The problem at this site on an Actinomycetes ferritin was how to grip a surface crowded with negative charge. Glutamates line an exposed helix, with small nonpolar patches beside them, and a binder that covers those carboxylates must compensate for the water they lose. Only computation stands behind the structures and binding effects described here; nothing was measured.

Target sequence: MKMSEDLEVGFGRQITREFGSAMLYRQLAIELELRDLPGMASWMRAHATEELGHADRLIAHLVARGNHPLIGDITVPSIKADNVTELFEIALEAEQEISEAIRELYRLAEEQGDIDSRPTIDWFISEQIEEEDTVGEIVGRLRMVEEDGSGLLRIDAELASSGA

Starting nanobody: QVQLQESGGGLVQAGGSLRLSCAAAGRTSSIRAVGWFRQAPGKEREFVGTMGWYLGATYYADSVKGRFIISRDNAKNTVYLQMNSLKPEDTAVYYCAAKVLSPSRSSEYDYWGQGTQVTVSS

Predicted complex (target, then binder):
Amino acid sequence: MKMSEDLEVGFGRQITREFGSAMLYRQLAIELELRDLPGMASWMRAHATEELGHADRLIAHLVARGNHPLIGDITVPSIKADNVTELFEIALEAEQEISEAIRELYRLAEEQGDIDSRPTIDWFISEQIEEEDTVGEIVGRLRMVEEDGSGLLRIDAELASSGA
Amino acid sequence: QVQLQESGGGLVQAGGSLRLSCAAAGRTSSIRAVGWFRQAPGKEREFVGTMGWYLGATYYADSVKGRFIISRDNAKNTVYLQMNSLKPEDTAVYYCAAKVLSPSRSSEYDYWGQGTQVTVSS
């Protein structure tokens, strides 16, 4: 059974945001590579791939419902960060944007009486809790080392093994 | 430092439209969200809507949902508030505000514009 036009538009915007998130993570990876932190860059690239999977999950839901998902315009803002911690804070803020958008999508589905979207949206709610926790932990550790070179290299090595 | 400048306020008849602009300058790469707020005479300042800077997610207060639209021009570092189907109760000074990347423990908006008056006549 097809979802409403309003909900279809809402899901389409979310699909676009997930693709935008993937591109943001790829840009963050570039910034880290240029700073000679390839382990952190690898982590960002792996996370970008996960965001593509998030977009695919939303697309699959709409297609299965007989709806027509449309990918909108994606713009990746210029990243001007003073240090490594700020790059990961940008990632955390982007995850928080997605989390708020998922909550709004949940509210819209409830307003429309769309029960069939619940399993998909619930999955994203749980996923976003883990995404924010994971990135938040990295930010916390980066704040602890305060841009110290040996601390940054240690975190870089740790993320290289976890992002592979 | 981020500097914010609102423009586009004025007098409009009920049912009409206005578009407000919020131009951001300075360290704009630190902005994580831009919000619109309004304050009517004798009332508390109230939330109108917000837009995330990186992915463009928008949220609106129930009182303006479906009538107000936030958009952004990345080339100009400008956020817009398109206000449609205006009502006399929308009369207020409208402020834009920015949350920035900060080690701050506060979730409050860090930078505010001076405000622009919107008056909706019946």

Numbering is sequential along each chain, rather than by an antibody scheme. In the starting model, the backbone of binder residues 53 to 56, in CDR2, hydrogen-bonded to target Glu97, with CDR1 and CDR3 adding contacts nearby. This nanobody was the first lead, and mutations were carried forward only when a design improved on the current lead.

## Design 1: Y54T+Y59N

Variant Y54T+Y59N was predicted to be affinity-lowering. Binder Tyr54 had rested against target Leu24, Pro77, Ile90 and Glu93, and binder Tyr59 against target Glu100, Ala101 and Glu104. Small polar replacements probably covered less surface, although the variant could not be placed reliably.

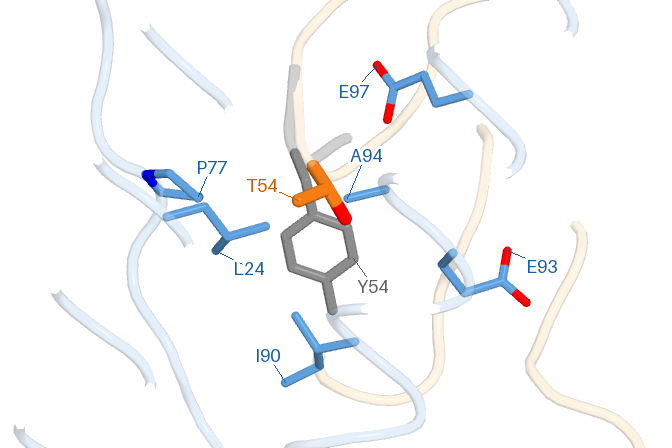
Y54T is shown near target Leu24, Pro77, Ile90 and Glu93, with the old side chain gray, the new one orange and target residues blue. These views use one predicted model apiece and draw its polar contacts as dashes; the text follows the consensus of the predictions, so the two can differ.

## Design 2: Y59N+L101W+S102N

Y59N+L101W+S102N was worth a look, because it impaired predicted binding. Besides removing the Tyr59 ring, it put a bulky indole where binder Leu101 had fitted against target Glu89, Ile90 and Glu93. Binder Ser102 had only grazed target Arg143. No dependable complex emerged to suggest which mutation mattered.

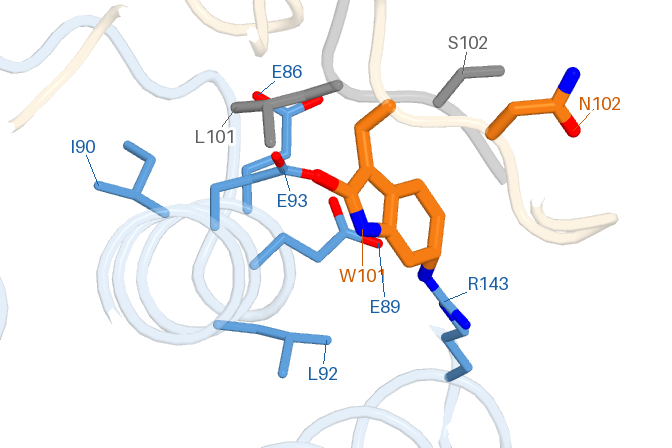
L101W and S102N appear with target Glu89, Ile90, Glu93 and Arg143.

## Design 3: S29N+W53K+Y54M

S29N+W53K+Y54M was a loss for computed binding. Binder Ser29 had hydrogen-bonded to the backbone of target Lys80, while Trp53 and Tyr54 belonged to the loop holding target Glu97. Removing two adjacent rings may have loosened that loop, but the new geometry was uncertain.

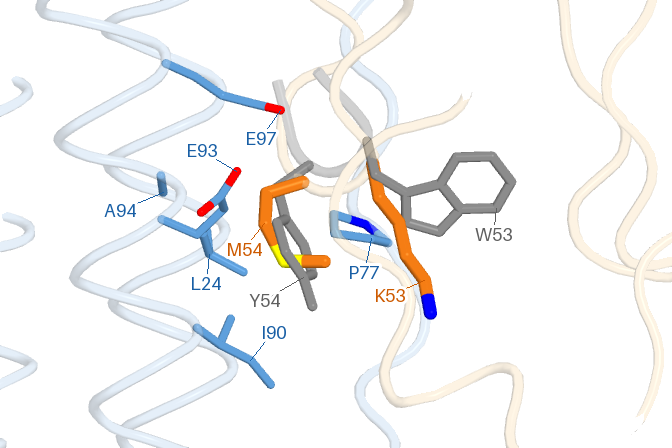
Y54M and W53K are drawn with target Leu24, Ile90, Glu93 and Glu97.

## Design 4: R27P+G56A

Modelled engagement of the target by the R27P+G56A variant waned, and its position was unresolved. Proline could not replace the salt bridges from binder Arg27 to target Asp82 and Glu86. Alanine, which allows fewer backbone shapes than glycine, may also have strained the turn around target Glu97.

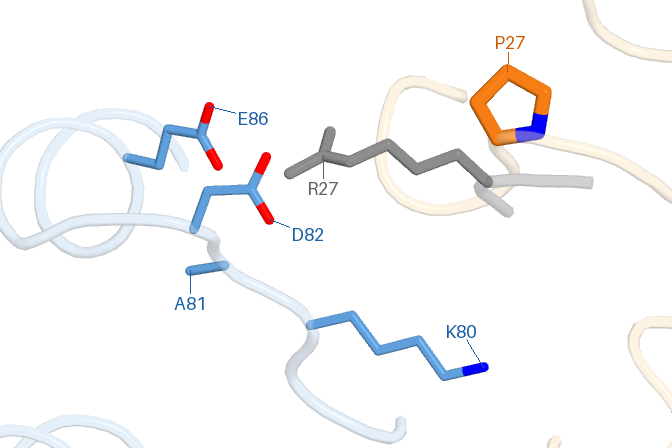
R27P is shown beside target Lys80, Asp82 and Glu86.

## Design 5: R32N+G56K

Against the target, R32N+G56K made for a worse predicted binder, without a trustworthy bound structure. Binder Arg32 had formed a salt bridge with target Glu93, which neutral asparagine could not keep. Lysine supplied a charge elsewhere, but perhaps fitted poorly in the CDR2 turn.

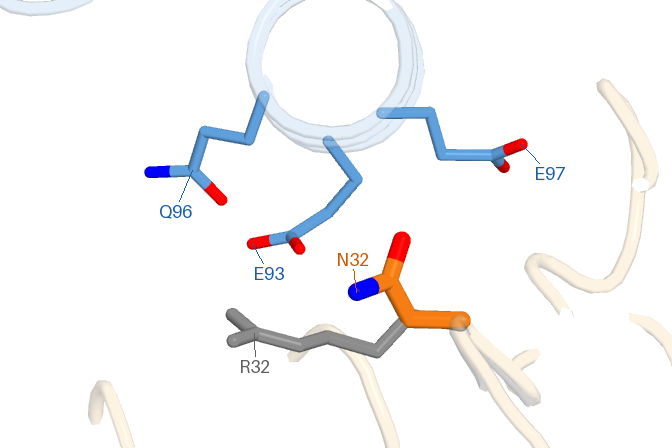
R32N is overlaid on the earlier design's pose, near target Glu93, Gln96 and Glu97.

## Design 6: S29N+G52Y

With S29N+G52Y, the nanobody was expected to bind less readily. Binder Gly52 had only brushed target Glu97, so a large ring there may have crowded the loop. The model was too uncertain to separate this from the change beside target Lys80. The starting nanobody remained the current lead.

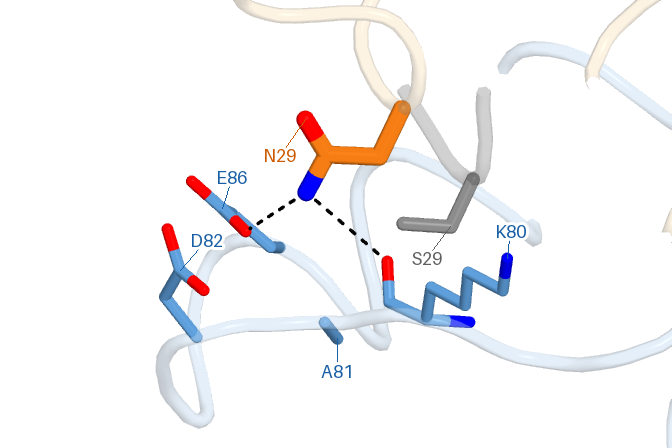
S29N appears beside target Lys80, Ala81 and Asp82.

## Design 7: Y59F+L101R

Variant Y59F+L101R was computed to be affinity-enhancing and became the current lead. In CDR3, Arg101 formed salt bridges with target Glu86 and Glu93, where leucine had offered only packing. Binder Phe59 kept the ring against target Glu100, Ala101 and Glu104 but gave up tyrosine's hydrogen bonds, and binder Arg32 lost its bridge to Glu93. The new charge pairs plausibly outweighed these losses, though neither mutation was tested alone.

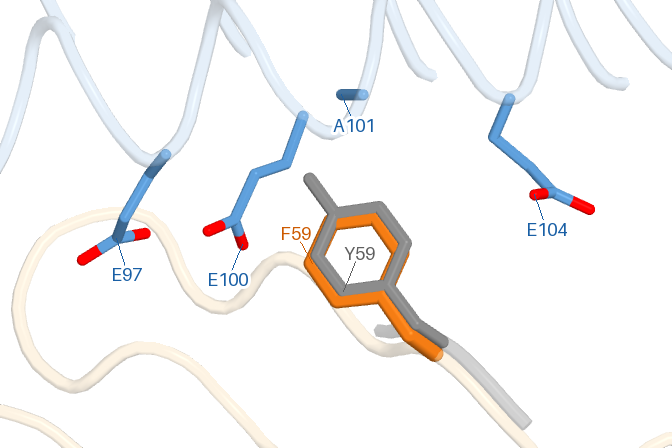
Y59F is shown with target Glu97, Glu100, Ala101 and Glu104.

## Design 8: R32S+S102Q

R32S+S102Q deserved a look, because it hardly moved predicted binding. Binder Ser32 touched target Glu93 as arginine had, and binder position 102 made no lasting contact with either side chain. Arg32, already without its salt bridge, appeared dispensable. The current lead stayed.

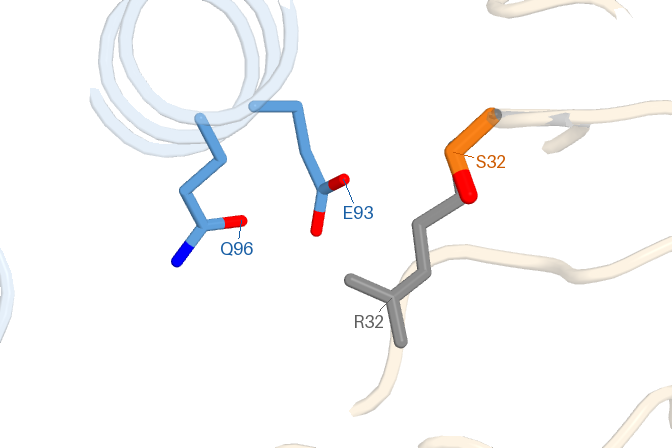
R32S is drawn next to target Glu93 and Gln96.

## Design 9: Y54R+A57W

Y54R+A57W was a large loss for modelled binding, leaving no credible placement. Although the site was acidic overall, binder Tyr54 had lain against nonpolar target Pro77 and Ile90, probably poor neighbours for arginine. Tryptophan may also have overfilled the gap between binder Ala57 and target Arg17, Glu97 and Ala101.

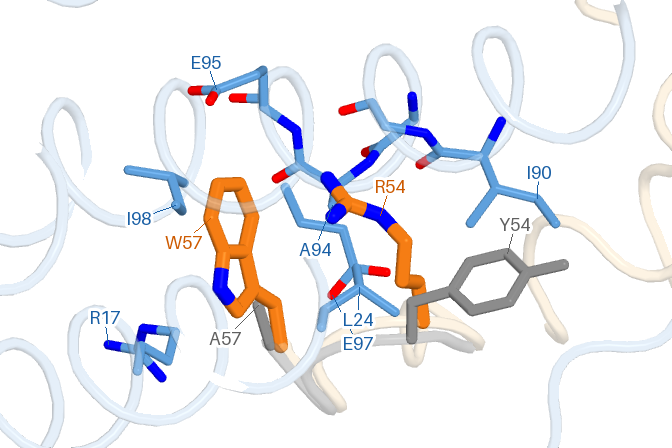
Y54R and A57W are laid onto the earlier design's pose, with target Arg17, Leu24, Ile90 and Glu97.

## Design 10: S29P+L55A

Predicted engagement by the S29P+L55A variant waned sharply. Binder Leu55 had nestled among target Gly20, Ser21, Ala94, Glu97 and Ile98, a hollow that alanine was probably too short to fill. Proline could also have distorted CDR1 beside target Lys80. No reliable structure distinguished these explanations.

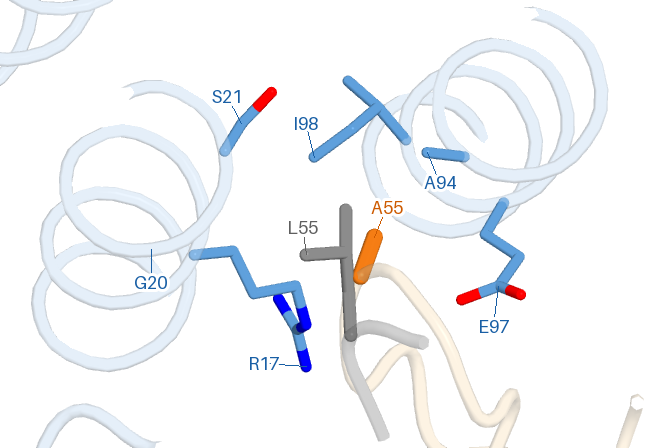
L55A is shown among target Gly20, Ser21, Ala94 and Ile98.

## Design 11: G52N+L55N

Against the target, G52N+L55N made for a far worse binder in the prediction, with no settled orientation. Asparagine approaches leucine in size, but burying its amide beside target Ala94 and Ile98 would likely be costly. The side chain added at binder position 52 may have contributed too.

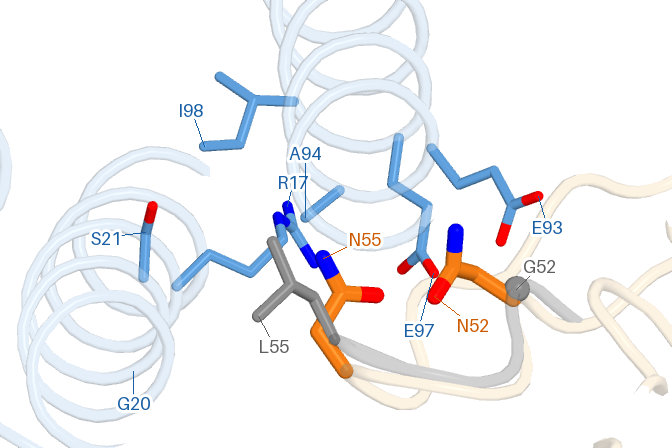
L55N and G52N are superimposed on the earlier design's pose, near target Ser21, Ala94, Glu97 and Ile98.

## Design 12: A57L+F59Y

Carrying A57L+F59Y, the nanobody was predicted to bind much less readily. Tyr59 had been accommodated in the starting binder, so suspicion fell on Leu57, possibly too long for the space by target Arg17 and Ala101. The variant's contacts were too uncertain to confirm this.

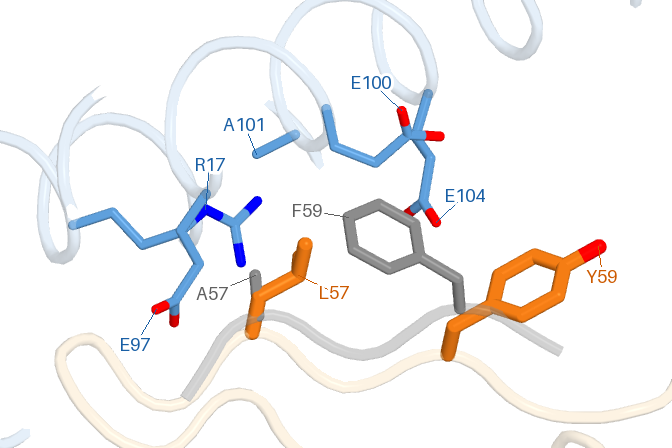
A57L and F59Y appear with target Arg17, Glu97, Ala101 and Glu104.

## Design 13: S29N+R32S+A57V

Variant S29N+R32S+A57V was modelled as affinity-enhancing and became the current lead. Binder Val57 pressed against target Arg17, Glu97 and Ala101, which alanine had scarcely reached, and added a backbone hydrogen bond to Glu97. Binder Asn29 and Ser32 maintained contact with target Lys80 and Glu93, respectively, while binder Arg101 lost its bridge to Glu93. Valine's closer fit was the likeliest source of the gain, though it was not isolated.

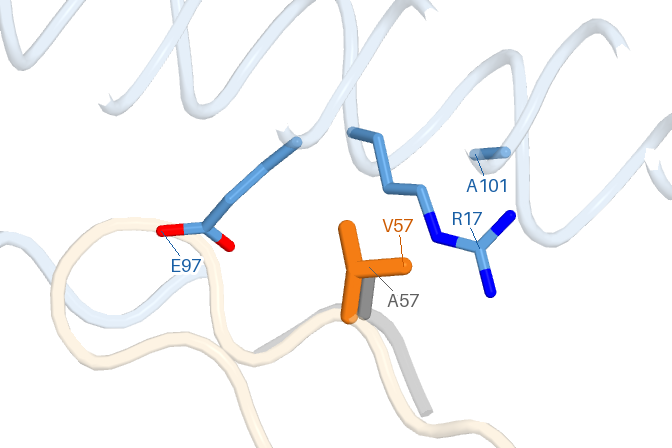
A57V is shown with target Arg17, Glu97 and Ala101.

## Design 14: F59G+R101K

F59G+R101K merited a look, because it weakened computed binding. Glycine lost the contacts of binder Phe59 with target Glu100 and Glu104. Binder Arg101 had bridged target Glu86 and Glu89 and leaned on Glu93, whereas lysine kept only the Glu86 bridge. Arginine's broad guanidinium group seemed better able to span neighbouring carboxylates.

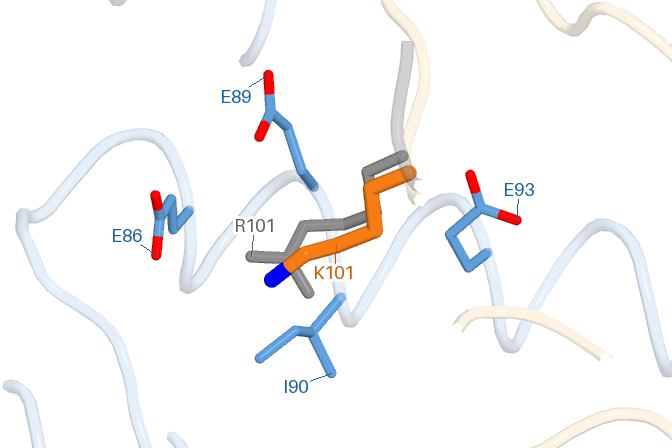
R101K is drawn with target Glu86, Glu89 and Glu93.

## Design 15: F59K+R105W

F59K+R105W was roughly binding-neutral in the prediction and was not kept. Binder Lys59 traded ring packing for a salt bridge with target Glu100, but approached the like charge of target Arg107. Elsewhere, binder Arg101 regained its bridge to target Glu93, and binder Val57 lost its packing against target Arg17. These changes may have cancelled, while binder Trp105 found no stable partner.

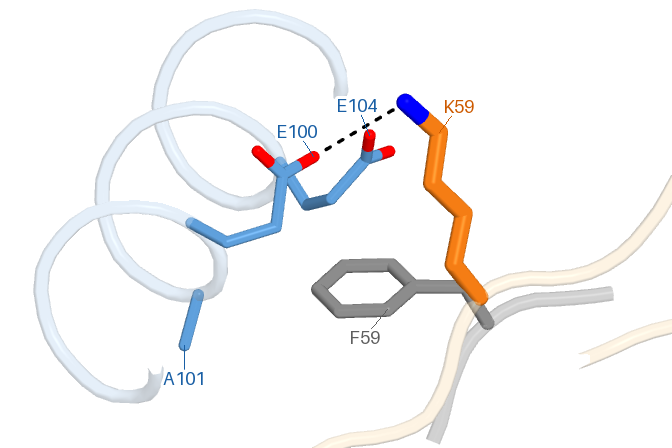
F59K appears beside target Glu100, Ala101 and Glu104.

## Design 16: L55I+K99R

Computed engagement by the L55I+K99R variant intensified, making it the current lead. Binder Ile55 retained leucine's contacts in the hollow and also reached target Arg17. In CDR3, Arg99 formed a salt bridge with target Glu93, where lysine had made no persistent contact. Better packing, the added charge pair or both could explain the gain.

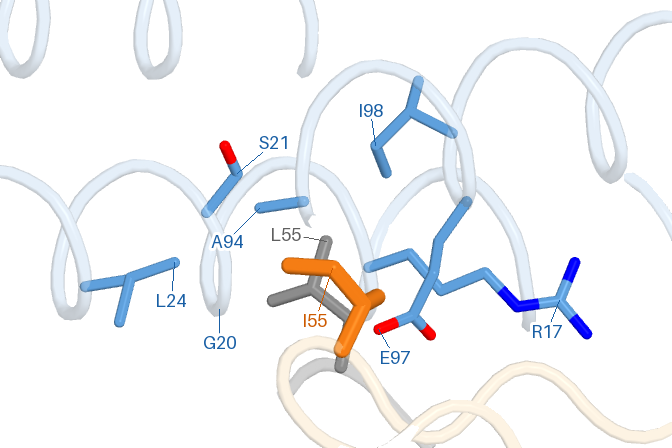
L55I is shown among target Arg17, Ser21, Ala94, Glu97 and Ile98.

## Design 17: N29R+R101K

Against the target, N29R+R101K made for a far worse modelled binder. Binder Arg29 replaced a hydrogen bond to target Asp82 with a salt bridge. However, binder Lys101 lost the bridges to target Glu86 and Glu89, and binder Arg99 lost its bridge to target Glu93. One new pair in CDR1 apparently could not offset the disrupted CDR3 network.

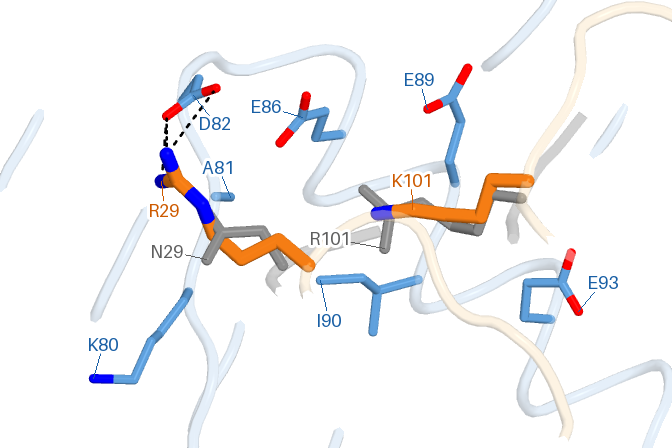
R101K and N29R are drawn with target Lys80, Asp82, Glu86, Glu89 and Glu93.

## What the predictions favored

Design 16 was the best overall, with a confidently modelled interface and far better predicted binding than the start. It carried S29N+R32S+L55I+A57V+Y59F+K99R+L101R.

Final sequence: QVQLQESGGGLVQAGGSLRLSCAAAGRTNSISAVGWFRQAPGKEREFVGTMGWYIGVTFYADSVKGRFIISRDNAKNTVYLQMNSLKPEDTAVYYCAARVRSPSRSSEYDYWGQGTQVTVSS

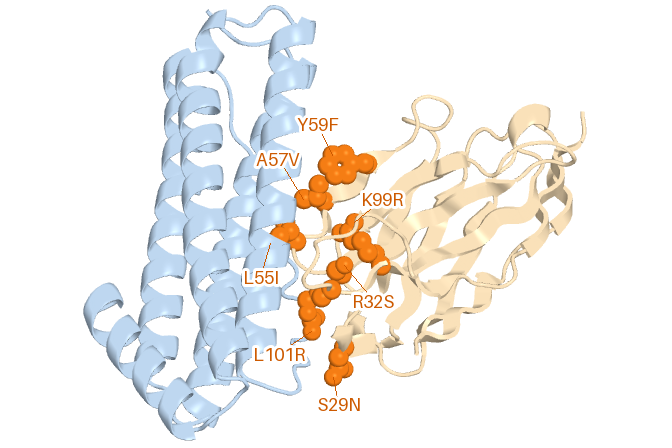
The whole final complex shows the target in pale blue and the binder in pale orange, with side chains that differ from the start as orange spheres.

The predictions favored a binder that held target Glu97 with the backbone of CDR2 residues 53 to 57 and surrounded it with well-fitted, largely nonpolar side chains. These were an aromatic ring at 54, isoleucine or leucine at 55 and a compact valine at 57. Nearby, phenylalanine suited position 59, although lysine appeared tolerable.

Positive charge was favored where it met particular carboxylates: binder Arg27 with target Asp82, Arg99 with target Glu93, and Arg101 with target Glu86 and Glu89. Small polar residues sufficed at binder positions 29 and 32.

Because mutations always came in groups, the warnings are inferences. The predictions argued against replacing binder Gly52 or Gly56, removing the ring at 54, making 55 small or polar, enlarging 57 beyond valine, shrinking 59 to glycine or asparagine, and treating lysine as a substitute for arginine at 101.